The target was the bacterial small ribosomal subunit protein bS16.

Target sequence: MSVKIRLARRGAKKKPFYRIVAADVESPRDGKFLESVGTYDPMVEPAAIILNEERIRYWMGEGATPTTTVKSILKKQGFSSNPA

Starting binder sequence: PSLEEILEAMAYRELEEFFDEEVRDLLKEDPEVTLEDLVDIFSNPVVVLRSKKSGKDLLRVRFSPEVKRRILRKHYEKWKKKLSQ

Computed backbone of the complex, before any changes:
Amino acid sequence: MSVKIRLARRGAKKKPFYRIVAADVESPRDGKFLESVGTYDPMVEPAAIILNEERIRYWMGEGATPTTTVKSILKKQGFSSNPA
Amino acid sequence: PSLEEILEAMAYRELEEFFDEEVRDLLKEDPEVTLEDLVDIFSNPVVVLRSKKSGKDLLRVRFSPEVKRRILRKHYEKWKKKLSQ
């Protein structure tokens, strides 16, 4: 099973701009994700980040890897980040 | 209000918006989802408010399970009613 933790774009400006999602790498055509595990809104000050920490740890424990951008968002948040 | 109170209110609003949209989306895909399912799905998210200028985290808050359940119930009842019409 190949799972990534990545950003998914949102359209509404008054809403968080990005979801943080766990998604199966093998399903690129549908763009579907397995679970929404947070949000990232860089367009407000201070930037707002929501993290479902237990679910992120679950997926990373199952072998999911965060993208470079998500790694930056997760920086100093106490996750088991390994260099890829 | 103090800076901490302002930031915590912002964090609470962000969590409410997160649950509002997630509950809406889940109920649209599966109308059989229950409040207990939602409580299980959303374990206990943390909200981080990060300064764009310094990169420093100004607030990191995890609301209690009671607050989580209360917000989830509010949005569950709202969307259950709206989508059943």
């Amino acid at each position: 099973m190949s799972v990534k933790i990545r950003l998914a774009r949102r359209g509404a400006k008054k809403k968080p701009f990005y979801r943080i999602v766990a998604a199966d790498v093998e399903s690129p055509r549908d763009g579907k994700f397995l679970e929404s595990v947070g949000t990232y809104d860089p367009m407000v000050e201070p930037a707002a980040i929501i993290l479902n920490e237990e679910r992120i740890r679950y997926w990373m424990g199952e072998g999911a890897t965060p993208t470079t951008t998500v790694k930056s968002i997760l920086k100093k948040q106490g996750f088991s980040s390994n260099p890829a | 209000p103090s800076l901490e109170e302002i930031l915590e209110a912002m964090a609470y609003r962000e969590l409410e918006e997160f649950f509002d949209e997630e509950v809406r989306d889940l109920l649209k895909e599966d109308p059989e989802v229950t409040l207990e399912d939602l409580v299980d799905i959303f374990s206990n998210p943390v909200v981080v408010l990060r300064s764009k200028k310094s990169g420093k985290d100004l607030l990191r808050v995890r609301f209690s399970p009671e607050v989580k359940r209360r917000i989830l119930r509010k949005h569950y009842e709202k969307w259950k009613k709206k989508l059943s019409q």

All structures and binding effects were predicted computationally, without experimental measurement.

The first step examined L7P and L15V in the binder's first helix, where Leu7 rested against target Pro46 and Leu15 grazed target Ile50. Predicted binding was greatly diminished. No reliable pose emerged; proline may have disrupted the helix, although the edits were not separated.

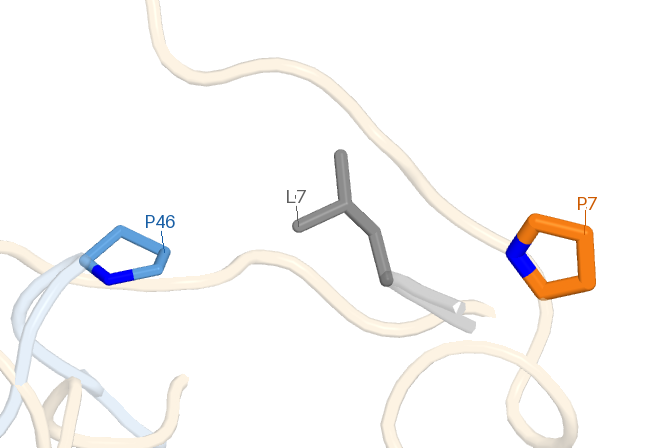
L7P beside target Pro46, with the old side chain gray, the new one orange and target residues blue. Here and below, any dashes link polar atoms that lie close in one sampled model; the description keeps to bonds found in a majority of the models.

The next step combined E14H, F18Y, V48I and R50P. Binder Glu14 lay near target Asp41, and Phe18 covered target Gly38, Thr39 and Ile50. In the binder's first strand, Val48 and Arg50 formed backbone hydrogen bonds with target Ile49 and Ala47, respectively. Modelled binding worsened sharply, leaving no dependable pose. Proline lacks an amide hydrogen and probably interrupted this strand pairing.

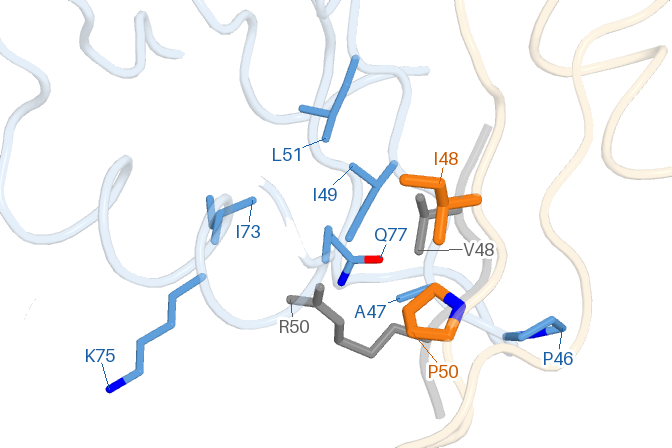
R50P and V48I near target Ala47, Ile49 and Gln77.

P45V replaced a first-strand proline that only skimmed target Ile50, Leu51 and Asn52. The computed complex seemed more tightly bound, and this variant became the current lead. Val45 settled against target Asn52, while binder Ile41 and Asn44 gained hydrogen bonds through their backbones to target Asn52 and Glu53, respectively. Removing proline likely let the pairing extend.

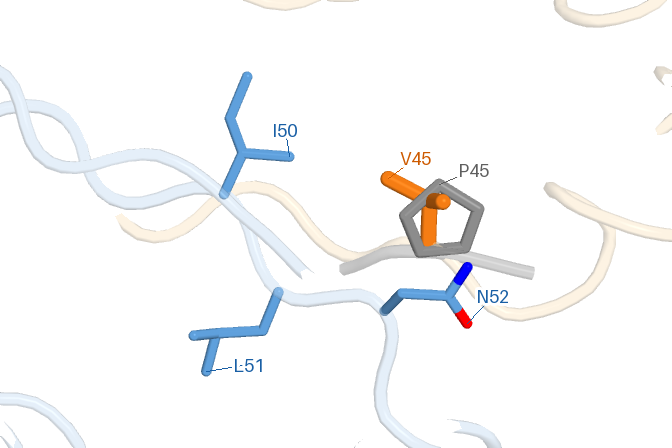
P45V beside target Ile50, Leu51 and Asn52.

E14H and E21M replaced first-helix glutamates, one near target Asp41 and Ala48, the other salt-bridged to target Arg10 and Lys13. Predicted binding was stronger, and both edits joined the current lead. His14 kept the Ala48 contact, and Met21 lay against target Arg10 and Arg19. Relief of repulsion from Asp41 may have contributed.

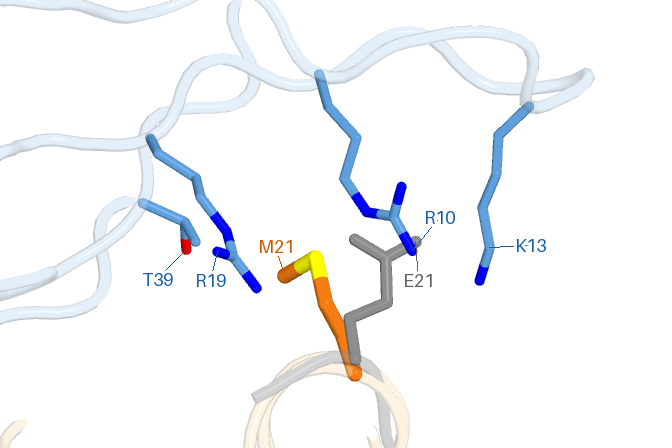
E21M among target Arg10, Lys13 and Arg19.

E22N, I41V, V46A and R50P altered residues bonded to target Arg19, Asn52, Leu51 and Ala47, respectively. The variant was expected to bind far more weakly than the current lead. It could not be placed reliably, plausibly because a salt bridge and the strand pairing suffered together.

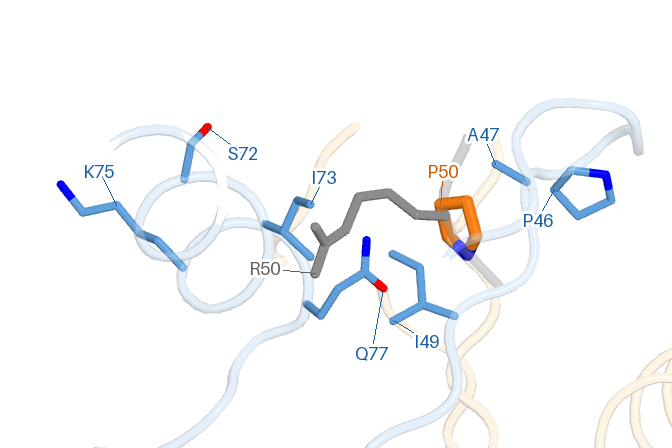
R50P near target Ala47, Ile49 and Ile73.

V45L and R50G were examined next. Binder Val45 touched target Asn52, while Arg50 lay along target Ile49 and Lys75 and hydrogen-bonded to the Ile73 backbone. Predicted binding was diminished. Leu45 kept its contact and Gly50 still paired with target Ala47, suggesting a cost from the missing arginine side chain or glycine's flexibility.

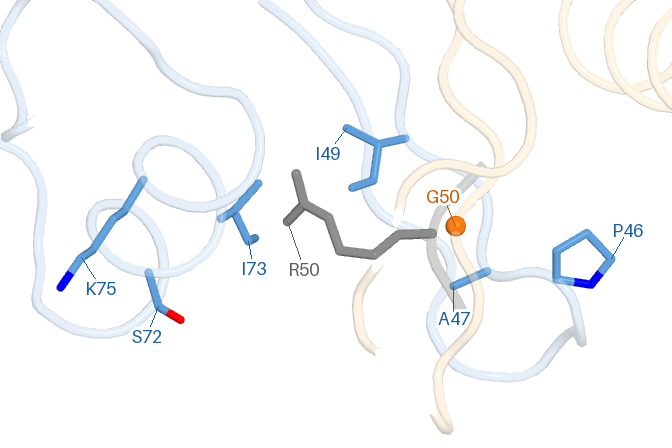
R50G near target Ala47, Ile49, Ile73 and Lys75.

K52W changed a loop lysine that hydrogen-bonded to target Pro42, Val44 and Glu45 and touched Ala47. Modelled binding held, and the edit was not kept. Trp52 retained only the Val44 and Glu45 contacts, so the others appeared dispensable.

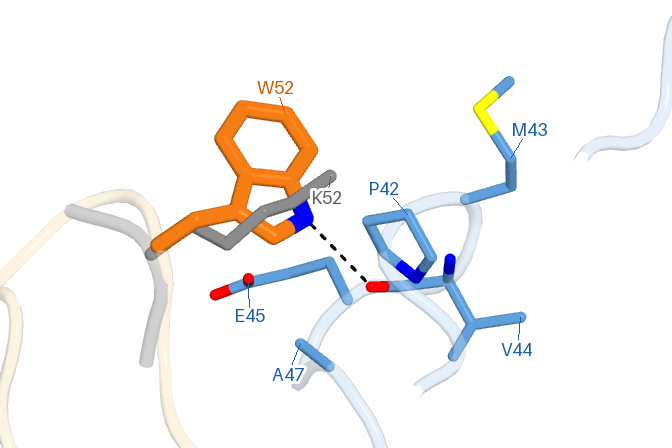
K52W beside target Pro42, Val44 and Glu45.

L15A, E22D, D25A and R50Q came together. Binder Leu15 grazed target Ile50, Glu22 and Asp25 both salt-bridged to target Arg19, and Arg50 reached target Ile73. The computed complex seemed much more loosely bound. Asp22 kept its bridge but lacked glutamate's hydrogen bond to target Ser36, Ala25 lost contact, and Gln50 no longer reached Ile73. These losses probably added up.

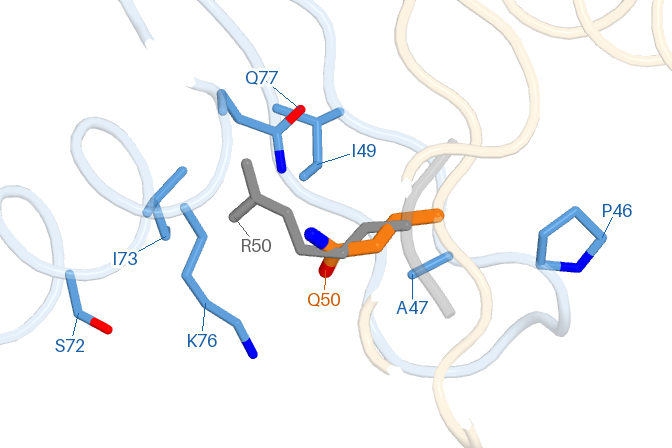
R50Q near target Ala47, Ile49 and Ile73.

Another step combined H14F, R24D, L49W and R50M. Binder His14 and Leu49 shared target Ala48, Arg24 lay near target Arg10, and Arg50 bonded to target Ile73. Predicted binding was far weaker, with no trustworthy pose. Tryptophan may have crowded the interface, and methionine could not supply arginine's side-chain hydrogen bonding.

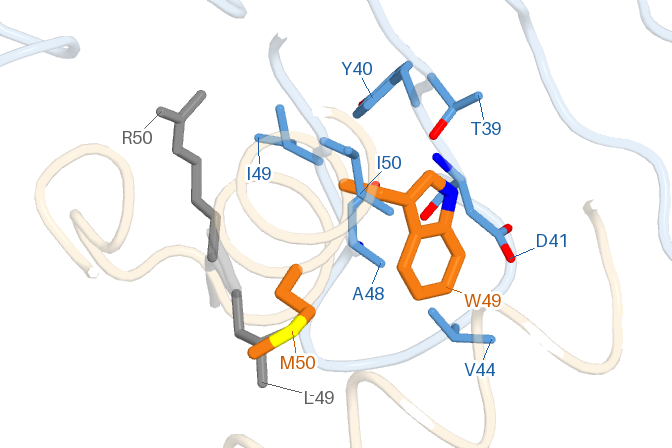
R50M and L49W near target Asp41, Ala48 and Ile49.

R50P was then joined by K56R, V61T and E77I. Of the original residues, only Arg50, paired with target Ala47, made steady contact. The variant was expected to bind more weakly than the current lead. Pro50 touched target Ala47 and Ile49 but lost the hydrogen bonds, a likely cause; the other new residues stayed clear of the target.

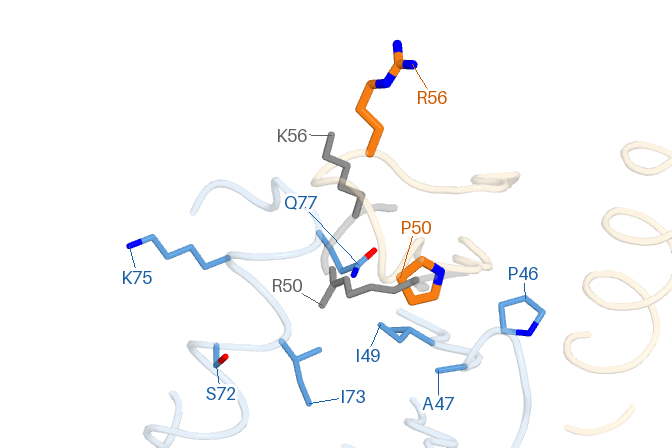
R50P and K56R with target Ala47, Ile49 and Ile73.

H14F, V45T, L49I and K53S were examined together. Binder His14 and Leu49 contacted target Ala48, Val45 met target Asn52, and Lys53 brushed target Glu45. Computed binding was greatly diminished. Phe14 touched more of the target, including Thr39 and Asp41, whereas Thr45 made only glancing contact. Looser packing at binder position 45 may have mattered, but no edit was isolated.

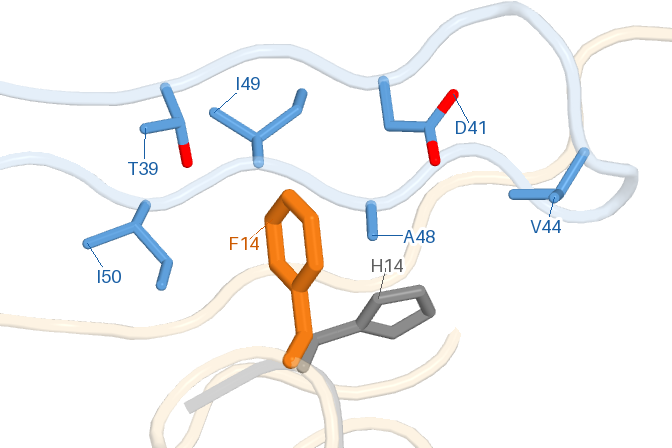
H14F among target Thr39, Asp41, Ala48 and Ile50.

H14Q alone replaced the histidine resting on target Ala48. Predicted binding held, leaving the current lead unchanged. Gln14 made the same contact, suggesting that the ring was unnecessary.

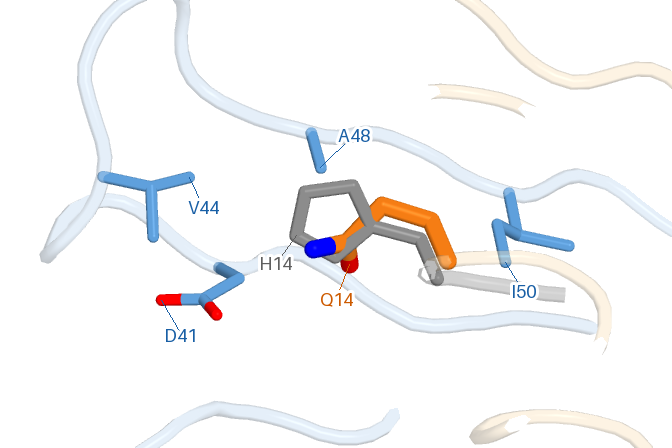
H14Q near target Asp41 and Ala48.

M21S shortened the side chain lying against target Arg10 and Arg19. The modelled complex seemed about as tightly bound, and methionine stayed. Ser21 scarcely reached Arg10, implying that this packing contributed little and that the earlier paired gain owed more to E14H.

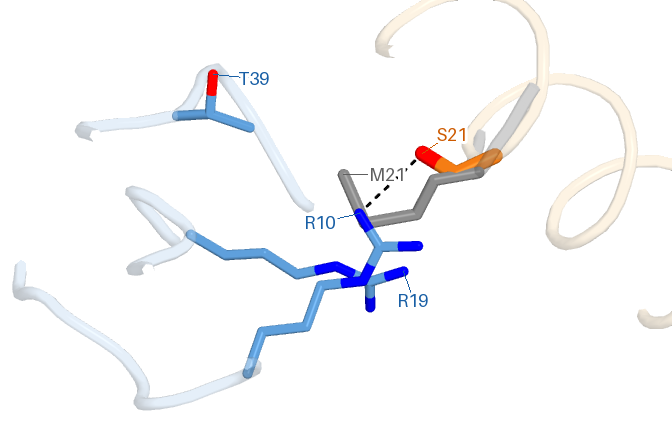
M21S near target Arg10 and Arg19.

V47W and K52N changed the valine on target Ile50 and the lysine bonded to target Pro42, Val44 and Glu45. Predicted binding was weaker. Trp47 still met Ile50, the new asparagine lost Pro42, and binder Met10 and His14 lost their packing. Since K52W had also lost Pro42 without penalty, bulk at position 47 may have displaced the first helix.

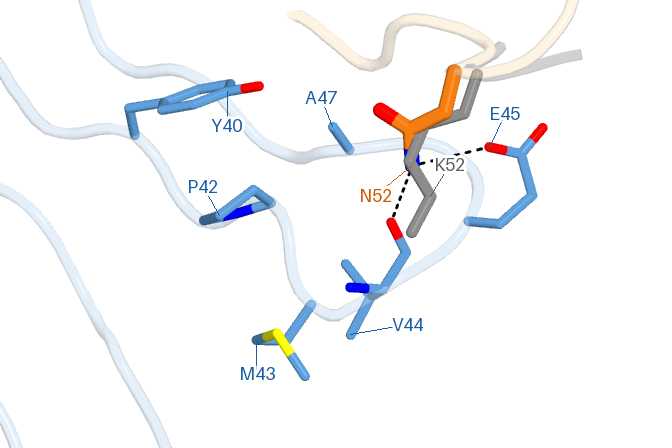
K52N beside target Pro42, Val44 and Glu45.

H14F and V48L altered residues touching target Ala48 and Ile49, respectively. The variant was expected to bind about as tightly as the current lead and was not kept. Phe14 added contact with target Val44, and Leu48 with target Gln77 while preserving backbone pairing. The extra packing apparently brought no net benefit.

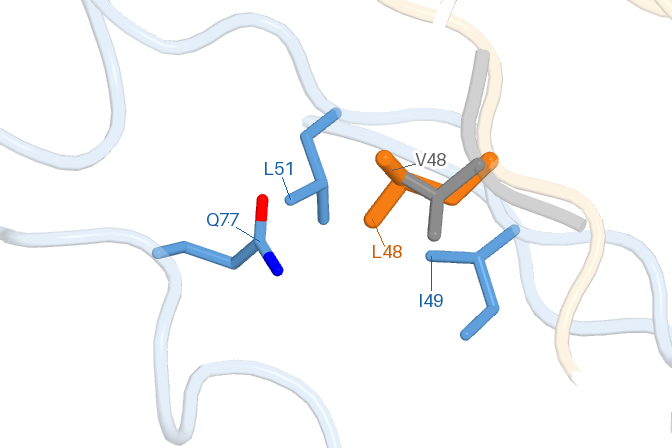
V48L beside target Ile49, Leu51 and Gln77.

L15I, E22P, R24T and I41L were examined next. Binder Leu15 and Arg24 lay near target Ile50 and Arg10, Glu22 engaged target Arg19 and Ser36, and Ile41 bonded to target Asn52. Predicted binding was severely diminished, and no credible pose remained. Pro22 may have distorted the helix while removing a salt bridge.

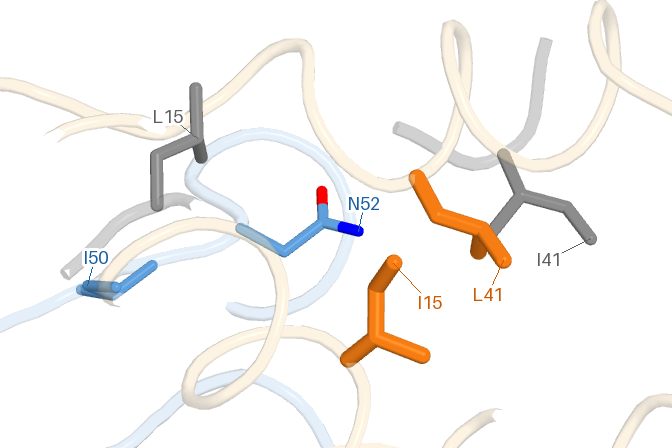
I41L and L15I near target Ile50 and Asn52.

F18Y, I41K, V48I and R60K followed. Binder Phe18 covered target Gly38, Thr39 and Ile50; binder Ile41 and Val48 bonded to target Asn52 and Ile49; binder Arg60 had no steady partner. Modelled binding improved, and all four edits entered the current lead. The earlier contacts persisted, Lys41 added a salt bridge to target Glu35 despite nearby Arg55, and binder Ile48 and Lys60 reached target Gln77. These additions plausibly helped, though none could be credited alone.

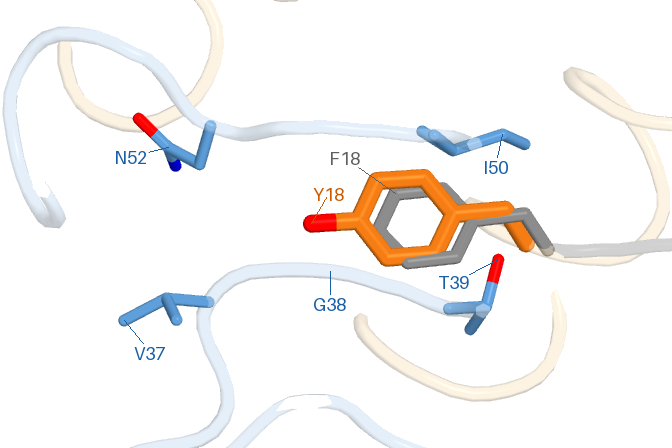
F18Y against target Gly38, Thr39 and Ile50.

K60R reverted the second-strand lysine that hydrogen-bonded to target Gln77. The computed complex seemed about as tightly bound, and lysine stayed. Arg60 kept that bond and added a salt bridge to target Glu53, while binder Leu7 lost target Pro46. Either basic residue appeared adequate.

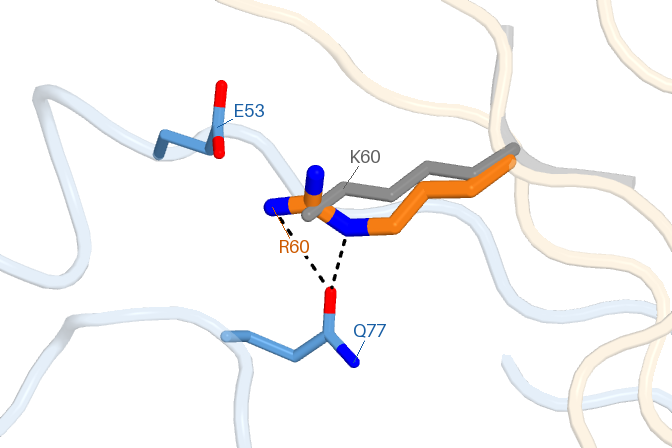
K60R near target Glu53 and Gln77.

The best design carried E14H, F18Y, E21M, I41K, P45V, V48I and R60K, and was predicted to bind far better than the starting binder, through a confidently modelled interface.

Final binder sequence: PSLEEILEAMAYRHLEEYFDMEVRDLLKEDPEVTLEDLVDKFSNVVVILRSKKSGKDLLKVRFSPEVKRRILRKHYEKWKKKLSQ

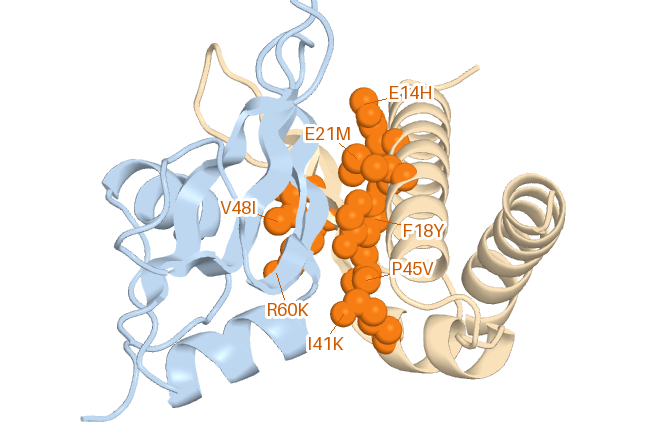
The final complex, with the target pale blue, the binder pale orange and side chains differing from the start as orange spheres.

Overall, the predictions favored a binder strand whose positions 46, 48 and 50 paired with the backbone of target Leu51, Ile49 and Ala47. On the binder, they favored valine at 45, modest aliphatic side chains at 46 through 49, and arginine at 50, which was never replaced without a loss, though always alongside other edits. The favored first helix offered an aromatic ring at 18 over target Gly38, Thr39 and Ile50, acids at 22 and 25 for target Arg19, and an uncharged residue at 14 near target Asp41. Lysine at 41, facing target Glu35, possibly helped, while binder positions 21, 52 and 60 tolerated the single edits tried. The predictions argued against proline in the pairing strand or first helix and, less certainly, against tryptophan at 47 or 49.